Designing a nanobody against ArcR

The target is the HTH-type transcriptional regulator ArcR, from Staphylococcaceae.

Target sequence: MNNKTIFYPETLISLIEQSGNSISFKKGEFIYHPGDPTAYIYTVQQGQVFISRMQEEGAELATNLLKEKGIFGAVTLFCGPKAHTASAKAKTDVTVCRLPQKEFEALVLDNETVKTEWMRWMEIDRQRAITKIRDNVMYGKLGALCSNLIRLSNSFGEEVPEGIRITTKITNQELGVICGTSREVVNRLLGDLKREGIISVEQKIITIHNMEKLRHLINCENCHIDVCQVF

Starting nanobody, numbered sequentially rather than by an antibody scheme: QVQLVESGGGVVQPGRSLRLSCAASGFISGIGPMGWYRQAPGKQRELVARITIRRGVTNYADSVKGRFTISRDNSKNTMYLQMNSLKPEDTAVYYCAALVQIDMYRLKKYWGQGTQVTVSS

In silico complex, binder last:
């Protein structure tokens, strides 16, 4: 059914954790804002983090929802000082480990295993970004929702007798931010999927009952499990 | 098993210098970056300086830049911290640390027992 192991750059994560400092944020707090200097690389030790952009007119788009072992903030490695173009916000209470970018760059260059893991992670991250662009623009808002439900099931899903349960609570507002649409549009589209028996929702927990119908709605290309993630 | 032994601590007057040494012993194939940390009473342990093994790239806490110099003698597996223009605020226990790859996926930081540096008039 699903893939057993997702690639994580474990030595890279260990490097950040052993060399950096832990810091905690409460649900809803920002870790950084657009315009802030790209001073740190981060890994998630506990909890969940949204990476998002605010557009004019107040619209928000989340590009990533990260959990434990997620890496973020590393947008300008080896490119000199830059500013963040996105925000990082705690979806839950979080603990992150952060390491100054200049220190991280020096440590990466000093360890061949970490360099190889970094290159592999960057390629996976690039493919995630490309396929998210395709999914969010090719098949309308329903396609964006279906694609993100598949990605959420791969990132947070567990097998249950009735299908795949997405184990993180996610609101219609949060799905709207992930899909680049409104809470009201998400509510309507989720209603359509529920009526067709494709999903059910209980206390903000979504269970997917018919993955094949969901994939068919977007002509899913069955991308590798490392790529088809909400990370 | 890697062991780290610090030496060179002591009591000095403000404006004077000290040189700390950290001798690494044991089998240290695959040892990574080494560094100095310090912990003042009632405060958290903080990074003072770090040096990478292969490229020798150094990094310093802002509070010690221009006054402290980290270096390493690869032939002796010994790391040094030259501390010039010492201030009372530099008073702390100084710890040597090394980052070692212990298996395919994990790094572990090894610590020395610490050496006391006291800067007082």
């Amino acid at each position: 059914m699903n893939n057993k192991t997702i690639f994580y750059p474990e030595t890279l994560i260990s490097l950040i954790e052993q060399s950096g400092n832990s810091i905690s944020f409460k649900k809803g707090e920002f870790i950084y804002h657009p315009g802030d200097p790209t001073a740190y690389i981060y890994t998630v030790q506990q909890g969940q983090v949204f990476i998002s952009r605010m557009q004019e007119e107040g619209a928000e788009l989340a590009t990533n929802l990260l959990k434990e072992k997620g890496i973020f903030g590393a947008v300008t490695l080896f490119c000199g000082p830059k500013a963040h173009t996105a925000s990082a916000k705690a979806k839950t209470d979080v603990t992150v480990c952060r390491l100054p970018q200049k220190e991280f760059e020096a440590l990466v260059l000093d360890n061949e295993t970490v360099k190889t893991e970094w290159m592999r992670w960057m390629e996976i991250d690039r493919q995630r970004a490309i396929t998210k662009i395709r999914d969010n623009v090719m098949y309308g808002k329903l396609g964006a929702l279906c694609s993100n439900l598949i990605r959420l099931s791969n990132s947070f899903g567990e097998e249950v007798p009735e299908g795949i349960r997405i184990t993180t609570k996610i609101t219609n507002q949060e799905l709207g931010v992930i899909c680049g649409t409104s809470r009201e549009v998400v509510n309507r589209l989720l209603g359509d999927l529920k009526r067709e028996g494709i999903i059910s929702v209980e206390q903000k927990i979504i269970t997917i009952h018919n993955m094949e119908k969901l994939r068919h709605l977007i002509n899913c290309e069955n991308c590798h499990i490392d790529v088809c993630q909400v990370f | 098993q890697v062991q780290l032994v610090e030496s060179g601590g002591g009591v000095v007057q403000p404006g004077r210098s000290l040189r700390l040494s950290c001798a690494a012993s044991g089998f240290i194939s695959g040892i990574g970056p080494m560094g100095w940390y310090r912990q003042a009473p009632g405060k958290q342990r903080e990074l003072v300086a770090r040096i990478t093994i292969r490229r020798g790239v150094t990094n310093y806490a802002d509070s010690v830049k221009g006054r402290f110099t980290i270096s390493r003698d690869n032939s002796k597996n010994t790391m040094y911290l030259q501390m010039n223009s010492l201030k009372p605020e530099d008073t702390a226990v100084y710890y040597c640390a090394a980052l070692v790859q212990i298996d395919m996926y994990r790094l572990k930081k090894y610590w020395g027992q610490g050496t006391q540096v006291t800067v007082s008039s």

Every structure and binding outcome described here is a computer prediction, not a measurement.

Design 1. What happens with R54K, which replaces an arginine in the binder's CDR2 loop with lysine? Result: The modelled interaction gets stronger. Arg54 rests against the target's Asp110 and Glu112, with a backbone hydrogen bond to the first and a salt bridge to the second, but it also lies near the target's positively charged Lys115. Lys54 stays against Asp110 and hydrogen bonds to its backbone, losing both the salt bridge and the close approach to Lys115. Elsewhere, binder Arg55 settles against Asp110, and binder Leu107 gains a backbone hydrogen bond to target Gln18. The gain may owe more to these small adjustments than to a preference for lysine itself. R54K joins the parent sequence, the running best from which each new design is made.

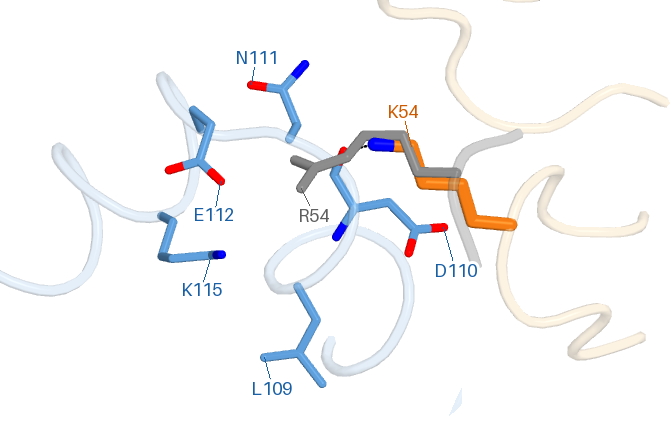
The R54K site, with the old side chain in gray, the new one in orange, and target residues Leu109, Asp110, Asn111, Glu112 and Lys115 in blue. Only one of the repeated predictions is pictured each time, with dashes for its possible hydrogen bonds; only those that persist from model to model count as bonds in the text.

Design 2. How does the binder fare with Q101T, glutamine to threonine in CDR3? Result: It ranks far lower. Binder Gln101 hydrogen bonds to the target's Asn111, in a loop, and Thr113, in a helix. With threonine there is no reliable prediction of how the binder sits on the target. Threonine is also polar, but it is shorter and branches close to the backbone, so it probably cannot reach the same partners. Gln101 stays.

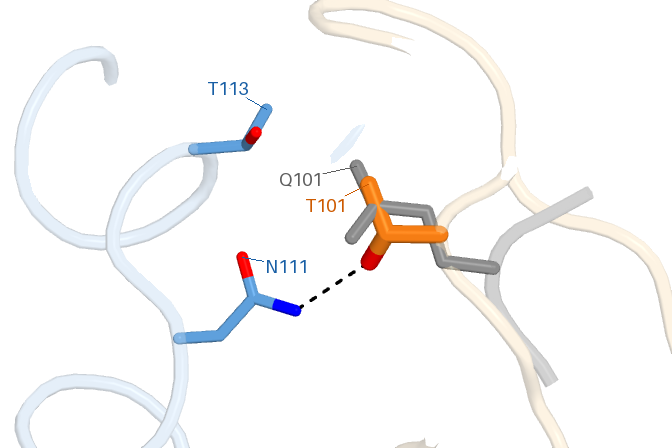
The Q101T substitution, shown with target residues Asn111 and Thr113.

Design 3. What does P33D do, putting aspartate in place of a CDR1 proline? Result: This design underperforms in silico by a wide margin. Binder Pro33 lies against the target's Leu107, a hydrophobic side chain on a helix. The aspartate variant has no dependable docked arrangement from which to read new contacts. A likely explanation is that a carboxylate pays heavily for shedding water beside a leucine, which offers it no polar partner. The parent sequence is unchanged.

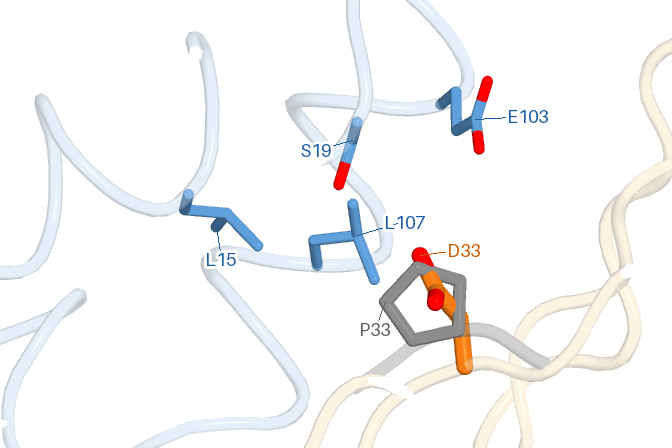
The P33D variant laid onto the parent's pose, with target residues Leu15, Ser19, Glu103 and Leu107.

Design 4. What follows from M104K, methionine to lysine in CDR3? Result: The design ranks higher than the parent sequence. Binder Met104 makes a backbone hydrogen bond to target Thr113, and Lys104 makes the same bond, so the contacts do not explain the improvement. Both side chains are long and flexible, and lysine adds a positive charge that is comfortable in water, but no salt bridge appears for it. M104K is carried forward alongside R54K.

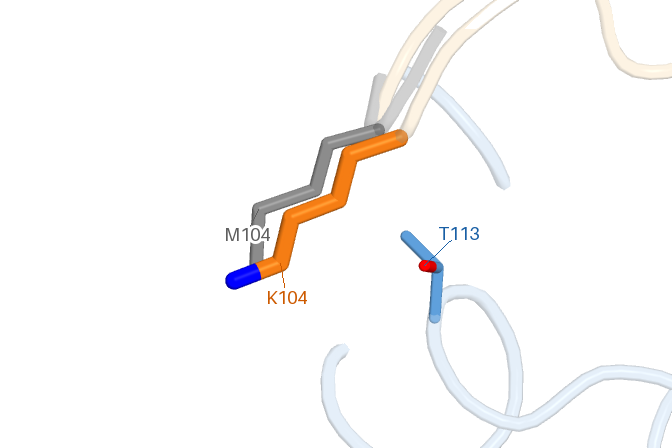
The M104K substitution beside target Thr113.

Design 5. What is the effect of L107G, which removes the side chain of the binder's own Leu107 in CDR3? Result: The modelled interaction gets much weaker. This leucine nestles against Thr11, Ser14 and Leu15 on a helical stretch of the target and forms a backbone hydrogen bond to target Gln18. With glycine, the binder can no longer be placed with confidence. Glycine could in principle keep a backbone bond, so lost nonpolar packing, perhaps together with a floppier loop, is the likelier cause. The leucine is retained.

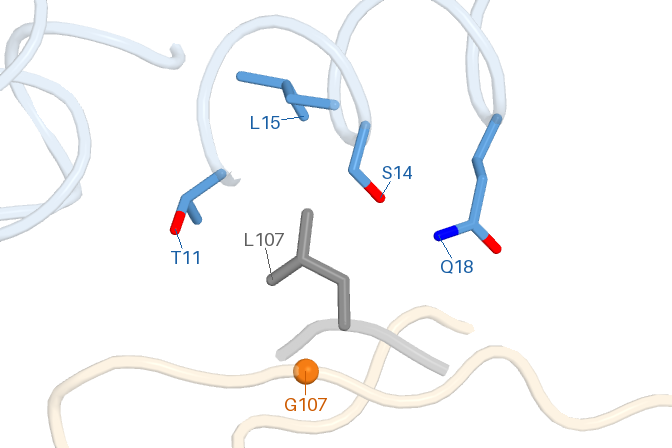
The L107G variant superimposed on the parent's pose, with target residues Thr11, Ser14, Leu15 and Gln18.

Design 6. How does an aromatic ring at binder position 104, through K104F, compare with lysine? Result: It ranks far below the parent sequence. Lys104 has its backbone hydrogen bond to target Thr113, whereas Phe104 only grazes the target's Thr11 and Thr113. Next door, binder Tyr105 loses its packing against Thr113. Since methionine and lysine both support the backbone bond, the stiff, bulky ring may be shifting this part of CDR3 out of position. Lys104 remains.

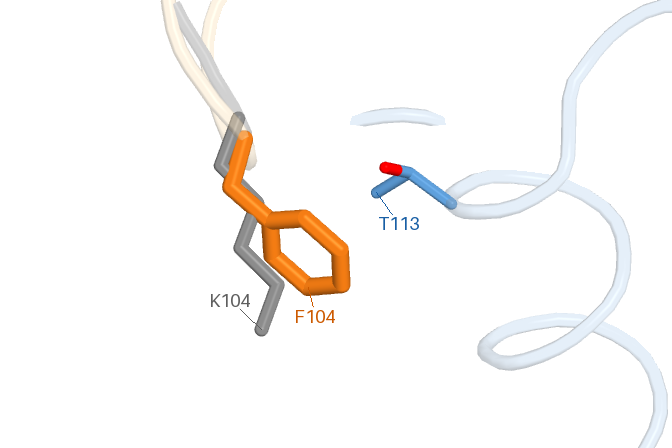
A close view of K104F and target Thr113.

Design 7. What comes of P33W, which exchanges the CDR1 proline for tryptophan? Result: The design greatly outperforms the parent sequence in silico. Where Pro33 touches only target Leu107, Trp33 keeps that contact, extends across target Ser19 and hydrogen bonds to it. Binder Lys109 also picks up a backbone hydrogen bond to target Gln18. Tryptophan seems suited to this mixed patch because it offers a broad nonpolar face for the leucine and a ring NH that can donate a hydrogen bond to the serine. The parent sequence now carries P33W+R54K+M104K.

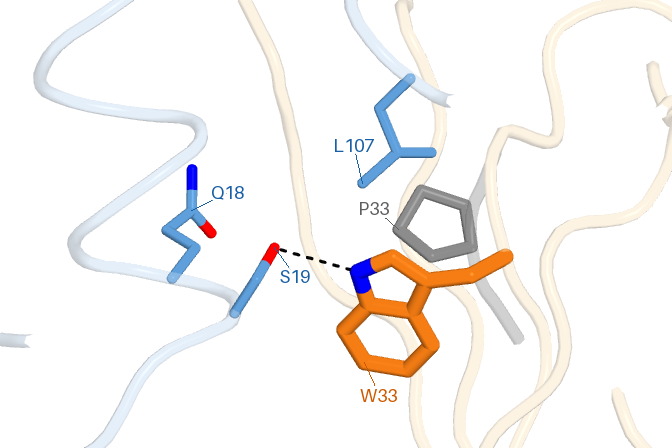
The P33W substitution with target residues Gln18, Ser19 and Leu107.

Design 8. What changes when D103A takes a negative charge out of CDR3? Result: The ranking stays about level. Neither Asp103 nor its alanine replacement holds a lasting contact with the target, which suggests that the charge matters little to the interface. Binder Gln101 gains a hydrogen bond to target Thr113 in this design, but with no clear advantage overall. The substitution is not adopted.

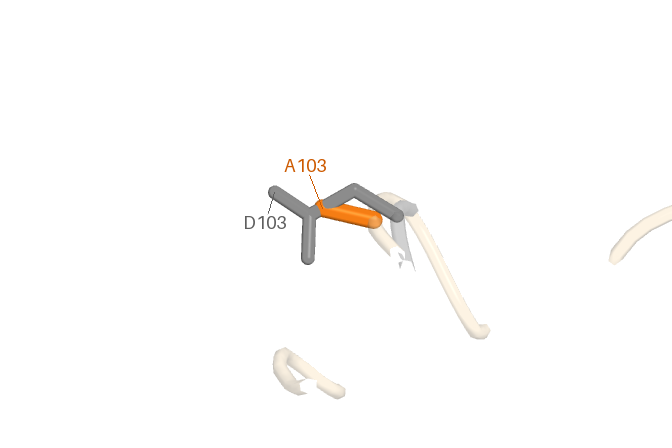
The D103A site, with no target residue near enough to be drawn.

Design 9. How does I28V, shortening a CDR1 isoleucine by one carbon, affect the design? Result: The modelled interaction is essentially unchanged. Binder Ile28 makes no consistent contact with ArcR, and neither does Val28. A conservative swap between branched hydrophobic residues presumably leaves the contact surface as it is, even within a CDR. The parent sequence keeps Ile28.

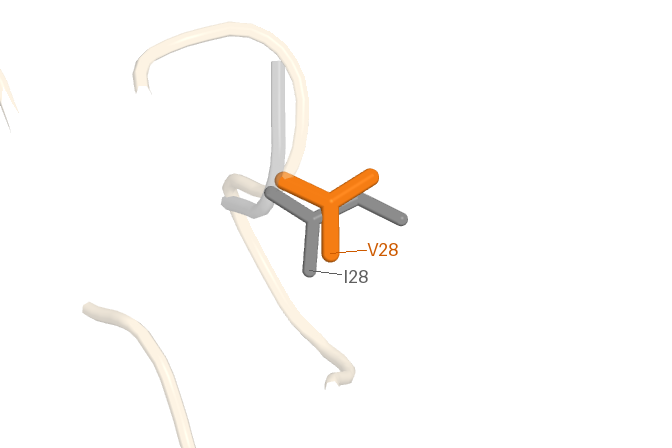
The I28V substitution, with no target residue within drawing distance.

Design 10. Where does Y105G land, with a CDR3 tyrosine reduced to glycine? Result: It performs about as well as the parent sequence in silico. Binder Tyr105 forms a backbone hydrogen bond to target Thr11 and leans on target Thr113. Gly105 keeps the bond but gives up the packing, and binder Lys104 loses its backbone bond to Thr113. Those Thr113 contacts appear dispensable in this setting, and position 105 may contribute mainly through its backbone. With nothing gained, Tyr105 stays.

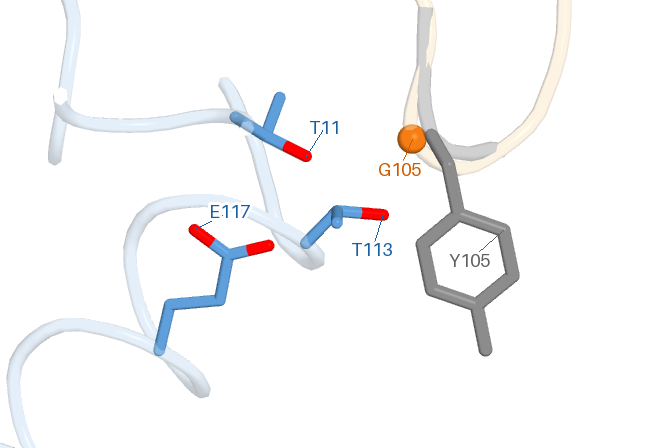
The Y105G substitution among target residues Thr11, Thr113 and Glu117.

Design 11. What happens when N59V turns a polar CDR2 residue into a nonpolar one? Result: The design ranks roughly even with the parent sequence. Binder Asn59 hydrogen bonds to target Glu103. Valine's side chain cannot make that bond and instead sits against Glu103 and the target's Pro100, a strand residue. The new packing plausibly makes up for the lost bond. Asn59 is kept.

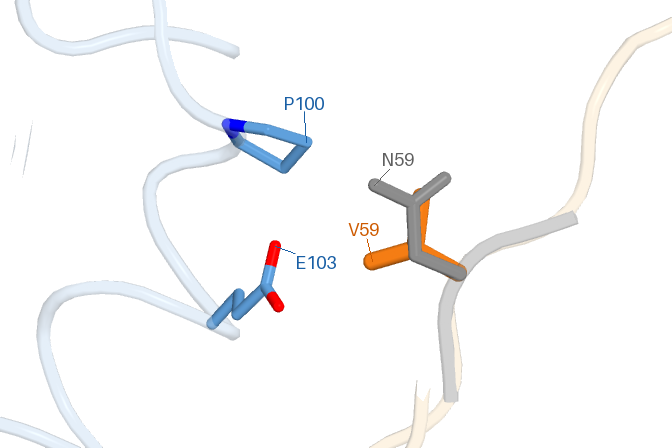
The N59V substitution next to target residues Pro100 and Glu103.

Design 12. How does the binder respond to V100A, valine to alanine in CDR3? Result: Its performance in silico holds steady. Binder Val100 has no persistent contact with the target, and Ala100 acquires none. Although it directly precedes the sensitive Gln101, its extra bulk does not seem necessary for positioning that neighbour. The parent sequence stays as it is.

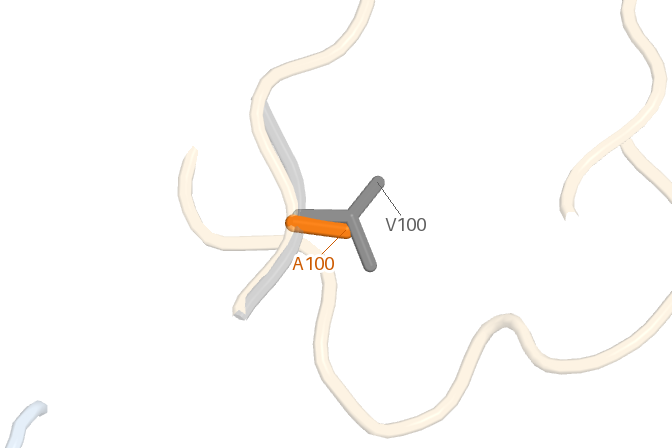
The V100A site, where no target residue lies close enough to appear.

Design 13. What does W33L do, replacing the CDR1 tryptophan with leucine? Result: The modelled interaction becomes far weaker. Binder Leu33 still meets target Leu107, but the hydrogen bond and packing that Trp33 makes with target Ser19 are gone. Over in CDR3, the binder's Leu107 also loses contact with target Ser14. Hydrophobicity alone therefore seems insufficient to match tryptophan: proline and leucine both touch the target leucine, yet neither engages the serine. Trp33 is retained.

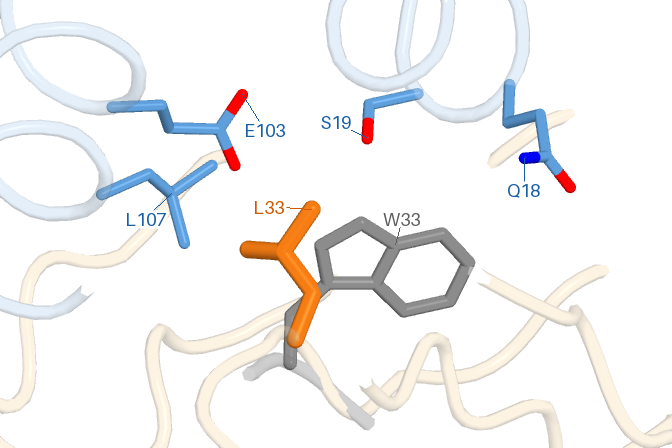
The W33L substitution with target residues Gln18, Ser19, Glu103 and Leu107.

Design 14. What if K54R restores the original CDR2 arginine in the current parent sequence? Result: The two rank about the same. Lys54 and Arg54 each simply rest against target Asp110. This time arginine shows neither the salt bridge to target Glu112 nor the proximity to target Lys115 seen in the starting design. Lysine's earlier advantage thus appears to depend on the rest of the binder, which has since changed at positions 33 and 104. Lys54 stays in place.

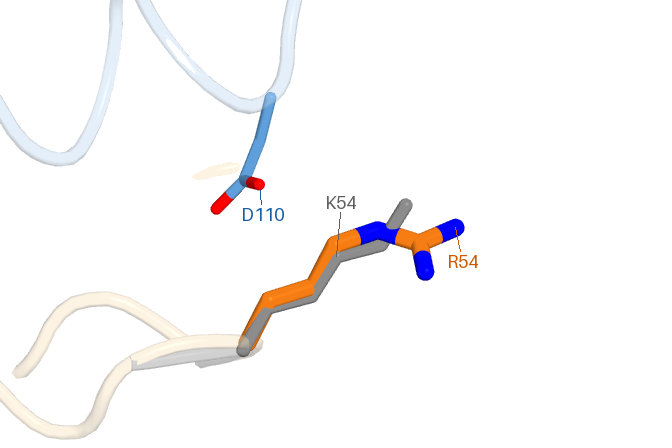
The K54R substitution beside target Asp110.

Design 15. How does Y105H, tyrosine to the smaller histidine ring in CDR3, compare? Result: There is no appreciable change in the modelled interaction. Binder His105 preserves the backbone hydrogen bond to target Thr11 and lacks tyrosine's packing on target Thr113. This matches the glycine design and supports the inference that the backbone matters more here than the side chain. The substitution is not carried forward.

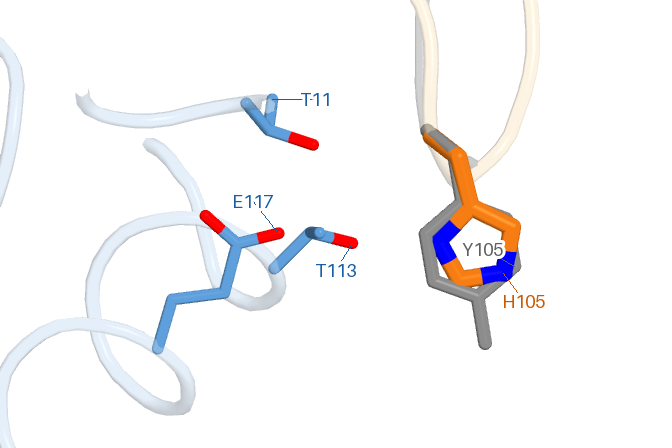
The Y105H substitution with target residues Thr11, Thr113 and Glu117.

The best design overall is design 7, P33W+R54K+M104K. It ranks far higher than the starting nanobody, and its interface is predicted with confidence.

Final sequence: QVQLVESGGGVVQPGRSLRLSCAASGFISGIGWMGWYRQAPGKQRELVARITIKRGVTNYADSVKGRFTISRDNSKNTMYLQMNSLKPEDTAVYYCAALVQIDKYRLKKYWGQGTQVTVSS

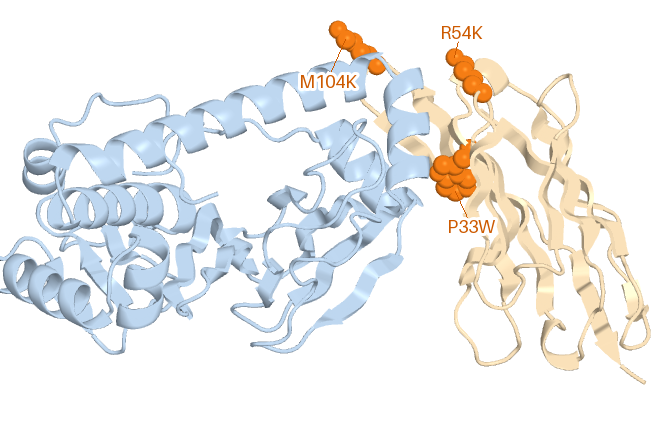
The whole final complex, with ArcR in pale blue, the binder in pale orange and the side chains changed by P33W+R54K+M104K as orange spheres.

What the predictions favor against ArcR is a binder that spans the helical surface from target Thr11 to Ser19 and the largely helical region from target Lys102 to Thr113. Tryptophan at binder position 33 links the two, covering target Leu107 while hydrogen bonding to Ser19. In CDR3, the predictions favor a hydrophobic side chain such as leucine at 107 to cover the target's Thr11, Ser14 and Leu15, and a polar residue with glutamine's reach at 101 to meet target Asn111. At binder position 104, flexible lysine does best of the residues tried.

Other contacts support the final model, although no substitution tests them. Binder Arg50 and Arg55 form salt bridges with target Glu103 and Asp110 respectively, binder Thr52 and Val57 lie against target Ala106, and binder Leu99 and Lys109 engage target Gln18. There is more freedom at binder position 54, where lysine and arginine end up comparable, at 59, which accepts asparagine or valine, and at 105, where tyrosine, histidine and glycine all keep the backbone bond. The substitutions at 28, 100 and 103, which lack steady target contacts, make little difference.

The changes to avoid in the binder, according to the predictions, are aspartate or leucine at 33, a short threonine at 101, a bulky phenylalanine at 104 and the removal of the side chain at 107.